User: How can a small protein grip a site that mixes charged side chains with exposed hydrocarbon? The target is the beta subunit of a pyruvate:ferredoxin oxidoreductase or related enzyme.

Target: MTRITELPVEERVLPGNRACAGCGLGIGLRAVAKALEGRAVLTVPASCLTVLGGMYPVTSVQMPWVNCAFPSTAAVATGIAAGLRATGRGEELTVLAMAGDGGTGDIGIQALSGAAERNDDLIYLCYDNEAYMNTGTQRSGSTPVGARTTTTWTGKRENPKDVPRIMEAHRVPYVAVTSAAFPTDVYDKVAKARSMRGLRYLHMHTSCPSGWGFDPALSVRLGKAAVECGIVILYEVEHGAFRLTGRSAALAKAGGALKPVDEYLAAQSRFRGLDAQAKAAIQAWVDERWTEALERHARGK

Starting binder: MIKFGEPLSEEQLQRAREVAERKGIKLKEHQNGDMLYFYKEYEDYDEVVFIIERDRDTGEYFFSSDPDESLVKFLNGEE

Modelled complex:
Amino acid sequence: MTRITELPVEERVLPGNRACAGCGLGIGLRAVAKALEGRAVLTVPASCLTVLGGMYPVTSVQMPWVNCAFPSTAAVATGIAAGLRATGRGEELTVLAMAGDGGTGDIGIQALSGAAERNDDLIYLCYDNEAYMNTGTQRSGSTPVGARTTTTWTGKRENPKDVPRIMEAHRVPYVAVTSAAFPTDVYDKVAKARSMRGLRYLHMHTSCPSGWGFDPALSVRLGKAAVECGIVILYEVEHGAFRLTGRSAALAKAGGALKPVDEYLAAQSRFRGLDAQAKAAIQAWVDERWTEALERHARGK
Amino acid sequence: MIKFGEPLSEEQLQRAREVAERKGIKLKEHQNGDMLYFYKEYEDYDEVVFIIERDRDTGEYFFSSDPDESLVKFLNGEE
Repeated sequence: MTRITELPVEERVLPGNRACAGCGLGIGLRAVAKALEGRAVLTVPASCLTVLGGMYPVTSVQMPWVNCAFPSTAAVATGIAAGLRATGRGEELTVLAMAGDGGTGDIGIQALSGAAERNDDLIYLCYDNEAYMNTGTQRSGSTPVGARTTTTWTGKRENPKDVPRIMEAHRVPYVAVTSAAFPTDVYDKVAKARSMRGLRYLHMHTSCPSGWGFDPALSVRLGKAAVECGIVILYEVEHGAFRLTGRSAALAKAGGALKPVDEYLAAQSRFRGLDAQAKAAIQAWVDERWTEALERHARGK
Repeated sequence: MIKFGEPLSEEQLQRAREVAERKGIKLKEHQNGDMLYFYKEYEDYDEVVFIIERDRDTGEYFFSSDPDESLVKFLNGEE
């Protein structure tokens, strides 16, 4: 486990970028950039990440990147990875595809699944803020059950898509779930992914003040709370071997008790109006997933 | 008074450093002091408590991530 004091001190995402204060994407991206040591080419669809990176020549991100159409970030990354291999530069640069949850699990899933099937030599990182934030906060496949969005006025009726498990089903070399609230965890998983070949899928949970309805000052606190209550489970699957990581591993070591979801839900206006039955259903869904994760951790797969 | 997203005065920044030290919150400076990572050490991981960064256009420091609510109260003189 990398310590804060062991992180590279150089910032590849310059201070004073265009992201609003409290945006988890900025925190997460800094950790990603540190782990890549600037030796990467990024593919970036229209998203909050595009806004974060800024406009040429004032961009805060100090790595080459390619803007692409919303559904195509994995396909463009596949092409770049093939080009690097064909020119003998495949070991020199890492290809990183970054997309939001809608650009990953919804419209982008076909290209990602194709890249996973071919085992394309790239890292795919999903910045998951649980809605289509750039176009008006519409629901996505990652939007939690009960969450209100501009297209789910009474709350989303379905549980989130489990894109990490879909990637496991492709048997890709590496799958990880991380959180921008734990930047050393992001760093460790990106660094590990960088040391591997084939398709490496990372799912980074990222709180979103405007989309979830909370004070931006609570951004990291809510990200931590998501892990403490089991809404987010930190883990990795390396060549089929499952292990809990970071704070989730610490919770398992301490006996596996989680905080109730109630406080996490209550902090966000998107869950306003949930009745006791709805909250209990969310708690049961979390408990089922956590029980499974503990069993997988114990057996190593 | 410290408010999230507003520039910190030199006095407020120094107070944040002193209060963090008193509460056992460690500091690591990155990018020659442009990024200030305030963190706690645990057995199995480090926890970032809050981040202060320097605005590259104005040179002023500001909270770029949320401090703990009790720390905010403490920094504002509320205990």

Advisor: It must cover greasy patches while giving buried polar groups partners to replace water. All structures and outcomes here come from comparing computed interfaces, not from measurement. Each mutant carries swaps in the template, the best binder so far.

User: What does p.Asp44Leu do? This loop aspartate only grazes target Met1, Arg3, Ala250 and Lys253.

Advisor: The mutant ranks better and becomes the template. Leucine rests against target Ala249 and Ala250, whose methyl groups probably suit hydrocarbon better than a carboxylate.

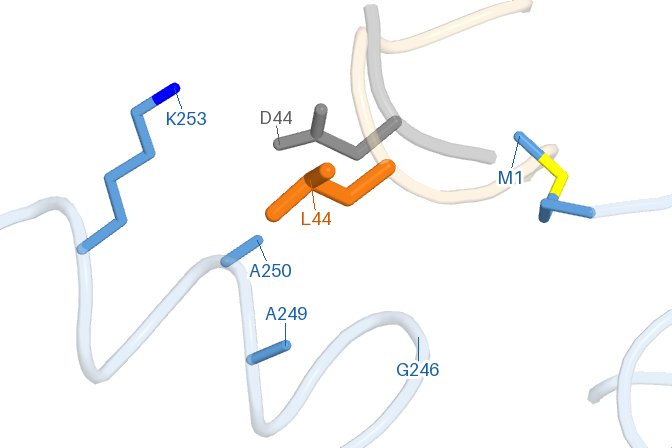
p.Asp44Leu near target Ala249 and Ala250, with the old side chain gray, the new orange and target residues blue. These views use one predicted model apiece and draw its polar contacts as dashes; the text follows the consensus of the predictions, so the two can differ.

User: And p.Leu44Ala + p.Arg54Ser? Leu44 covers those alanines, and Arg54 makes a backbone hydrogen bond with target Gly16.

Advisor: It ranks worse. Ala44 hardly reaches the target, and Ser54 loses the bond. Either loss could be responsible.

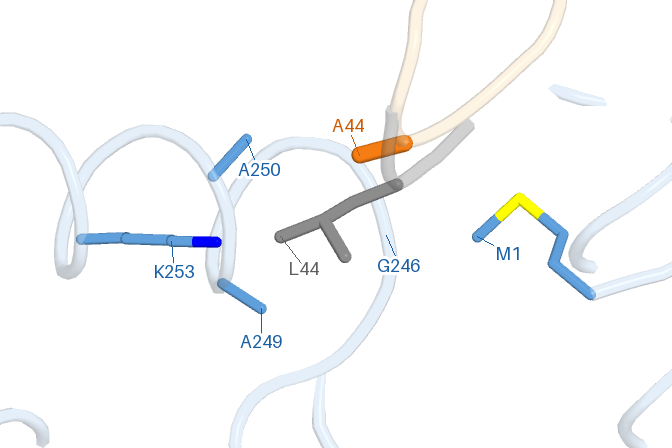
p.Leu44Ala near target Ala249 and Ala250.

User: What about p.Lys28Met + p.Glu47Gln + p.Ile51Val? Lys28 touches target Ile4 and Thr5, Glu47 forms a salt bridge with target Lys224, and Ile51 meets target Ile27.

Advisor: Predicted affinity is lower. Met28 keeps only Thr5, neutral Gln47 cannot form the bridge, and the shorter Val51 just brushes Ile27. Each is a plausible cost.

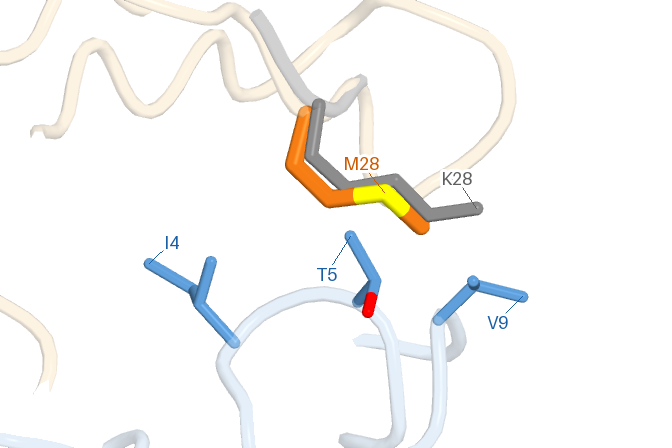
p.Lys28Met beside target Ile4 and Thr5.

User: How does p.Asp46Trp + p.Pro67Tyr fare? Asp46 pairs with target Arg3 and hydrogen-bonds to the Ile4 backbone, while Pro67's backbone bonds to target Arg221.

Advisor: It ranks far worse, with no reliable placement on the target. Tryptophan cannot reproduce the carboxylate's interactions, though removing proline might also disturb its loop.

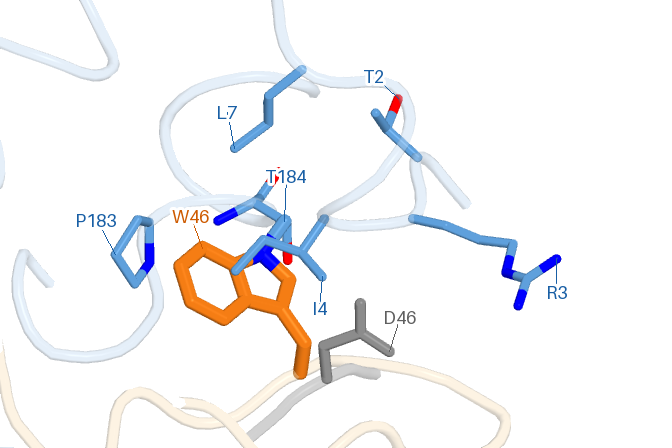
p.Asp46Trp near target Arg3 and Ile4.

User: Take p.Tyr39Phe. This strand tyrosine lies against target Ile4.

Advisor: This ranks higher and is kept. Phe39 touches both Ile4 and Thr5, perhaps because a ring without a hydroxyl settles more easily against their hydrocarbon.

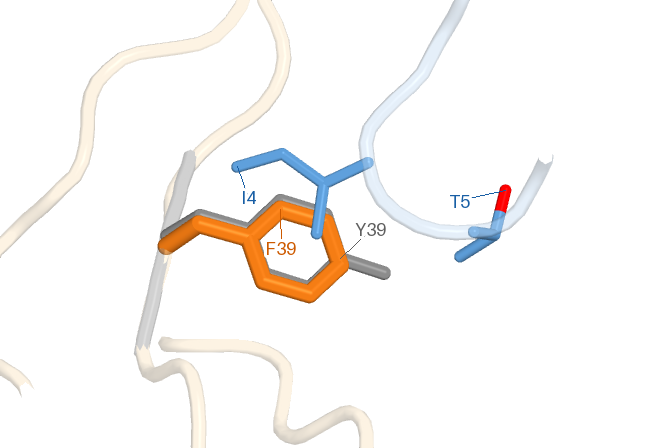
p.Tyr39Phe beside target Ile4 and Thr5.

User: What of p.His30Phe + p.Ile51Leu? His30 touches target Leu7 and Val9 and hydrogen-bonds to Lys34; Ile51 contacts target Ile27.

Advisor: Predicted affinity is higher, and both swaps join the template. Phe30 gives up the bond but spreads across target Ile4, Leu7, Pro8, Val9, Glu11 and Lys34, while Leu51 still meets Ile27. Covering that largely nonpolar patch may help, but this mutant cannot separate the swaps.

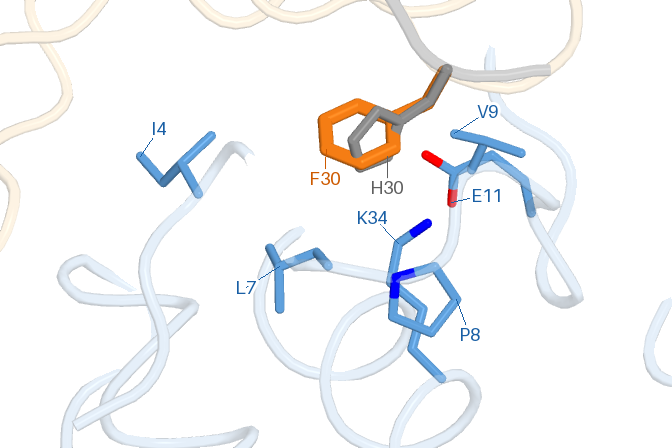
p.His30Phe among target Ile4, Leu7, Pro8 and Val9.

User: And p.Asp66Gln? This loop residue sits against target Ala217, sharing a backbone hydrogen bond.

Advisor: The ranking is about the same, so the template stays. Glutamine keeps both interactions, suggesting that the charge matters little.

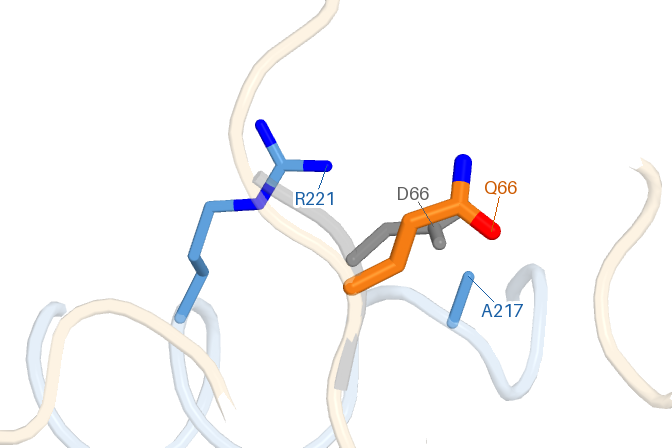
p.Asp66Gln near target Ala217 and Arg221.

User: What happens with p.Lys28Phe? The strand lysine touches target Ile4 and Thr5 and bonds to Thr5's backbone.

Advisor: Predicted affinity hardly moves, and Lys28 remains. The ring adds target Val9 but loses the hydrogen bond, possibly an even trade.

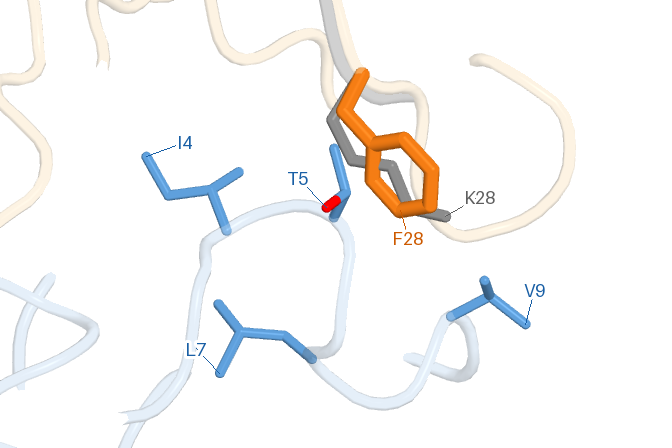
p.Lys28Phe beside target Ile4, Thr5 and Val9.

User: How about p.Val49Glu + p.Asp66Gln? Val49 only skims target Lys224, and Asp66 adjoins target Ala217.

Advisor: It ranks level with the template and is set aside. Gln66 behaves as before, and Glu49 forms no salt bridge with Lys224, probably lying too far out.

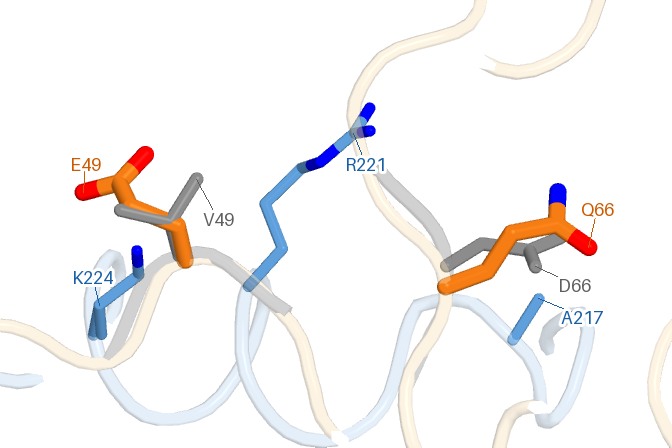
p.Val49Glu + p.Asp66Gln near target Ala217, Arg221 and Lys224.

User: What does p.Glu47Lys do? This strand glutamate pairs with target Lys224.

Advisor: The mutant ranks far lower, and its binding position is uncertain. Reversing the charge likely turns attraction into repulsion, consistent with the decline when Gln47 was among the swaps.

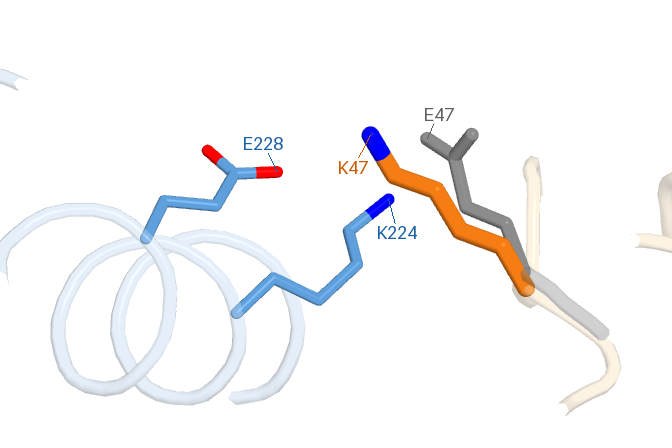
p.Glu47Lys, overlaid on the template's pose, near target Lys224 and Glu228.

User: And p.Leu51Ile, where leucine contacts target Ile27?

Advisor: There is no appreciable change in rank, so Leu51 stays. Isoleucine reaches Ile27 too, which points to Phe30 as the source of the earlier joint gain.

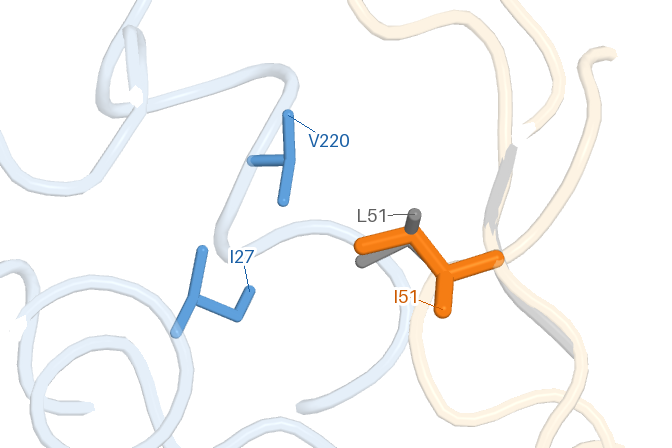
p.Leu51Ile near target Ile27 and Val220.

User: Consider p.Tyr37Arg + p.Phe39Leu + p.Glu53Asn. Tyr37 touches target Ile4 and Pro183, Phe39 covers target Ile4 and Thr5, and Glu53 bonds to target Arg30 and the Gly16 backbone.

Advisor: Predicted affinity is far lower, and no dependable complex emerges. The swaps remove aromatic cover from Ile4, put charge by a greasy surface and take away Arg30's acidic partner. Their separate costs are unknown.

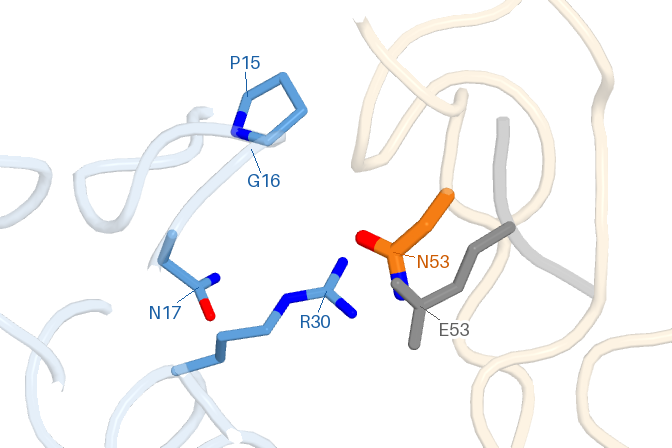
p.Glu53Asn near target Gly16 and Arg30.

User: What about p.Lys28Ala + p.Glu60Tyr + p.Asp66Trp? Lys28 contacts target Ile4 and Thr5, Glu60 grazes target Arg18, and Asp66 adjoins target Ala217.

Advisor: This ranks better, and all are carried forward. Ala28 keeps only Thr5, Tyr60 has no consistent target contact, and Trp66 retains the Ala217 interactions. Binder Glu41 now touches target Arg3, but the contacts do not really explain the gain.

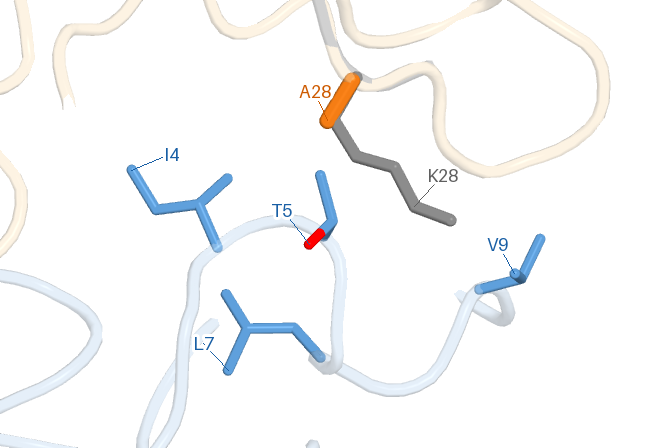
p.Lys28Ala near target Ile4 and Thr5.

User: How does p.Tyr42Arg + p.Arg56Pro fare? Tyr42's backbone bonds to target Arg3; Arg56 lies along target Leu14, Pro15 and Gly16, with a backbone bond to Gly16.

Advisor: It ranks lower. Arg42 keeps its bond, whereas Pro56 touches only Pro15. Proline lacks an amide hydrogen and constrains the loop, which could explain the lost bond, though Arg42 may share the cost.

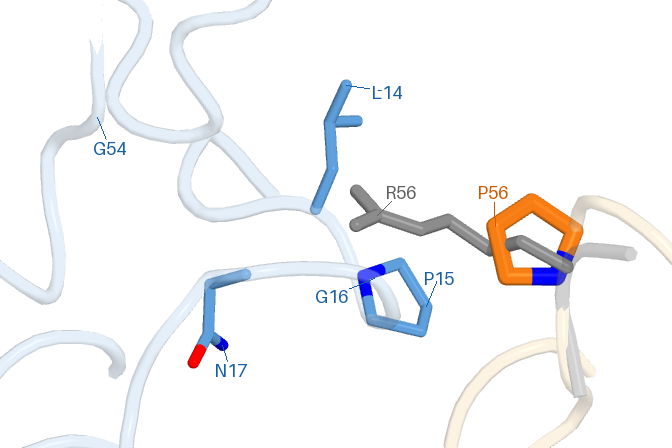
p.Arg56Pro beside target Leu14, Pro15 and Gly16.

User: And p.Phe30His + p.Leu44Asp + p.Trp66Ile? Phe30 covers the patch around target Leu7, Leu44 meets target Ala249 and Ala250, and Trp66 adjoins target Ala217.

Advisor: The mutant ranks far worse. His30 regains the bond to target Lys34 but covers less, Asp44 trades the alanines for a salt bridge with target Lys253, and Ile66 keeps the Ala217 contacts. The polar gains apparently fail to repay the lost nonpolar contact, although Ile66's share is unknown.

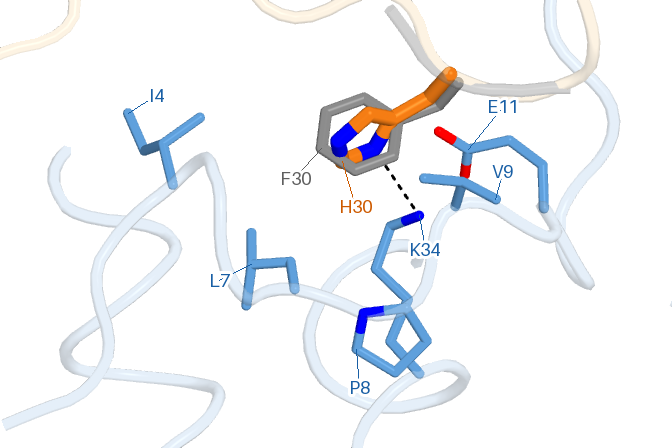
p.Phe30His among target Leu7, Val9 and Lys34.

User: Which design is best overall?

Advisor: The template carrying p.Lys28Ala + p.His30Phe + p.Tyr39Phe + p.Asp44Leu + p.Ile51Leu + p.Glu60Tyr + p.Asp66Trp. It ranks far better than the start, with a confidently predicted interface.

Final binder: MIKFGEPLSEEQLQRAREVAERKGIKLAEFQNGDMLYFFKEYELYDEVVFLIERDRDTGYYFFSSWPDESLVKFLNGEE

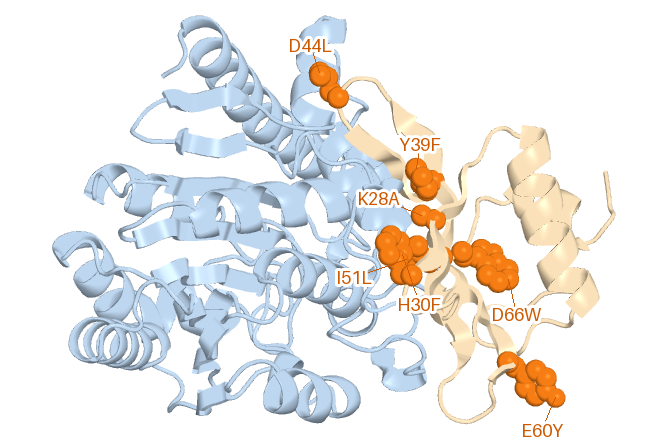
The final complex, with the target pale blue, the binder pale orange and side chains differing from the start as orange spheres.

User: What does this target want from a binder?

Advisor: The predictions favor nonpolar cover anchored by acidic side chains. On the binder, that means phenylalanine at 30 and 39 over the target's Ile4 to Val9 stretch, leucine at 44 against target Ala249 and Ala250, and leucine or isoleucine at 51 against target Ile27.

Glu47 is the best-supported charge, facing target Lys224. Asp46 and Glu53, paired with target Arg3 and Arg30, also look worth keeping, as do Tyr37 and Arg56, though these were changed only in combinations. Positions 28 and 66 tolerate varied side chains.

The predictions argue against positive charge at 47 and, less certainly, against bulk at 46, proline at 56, shorter side chains at 44 or 51, and trading nonpolar cover at 30 and 44 for polar bonds.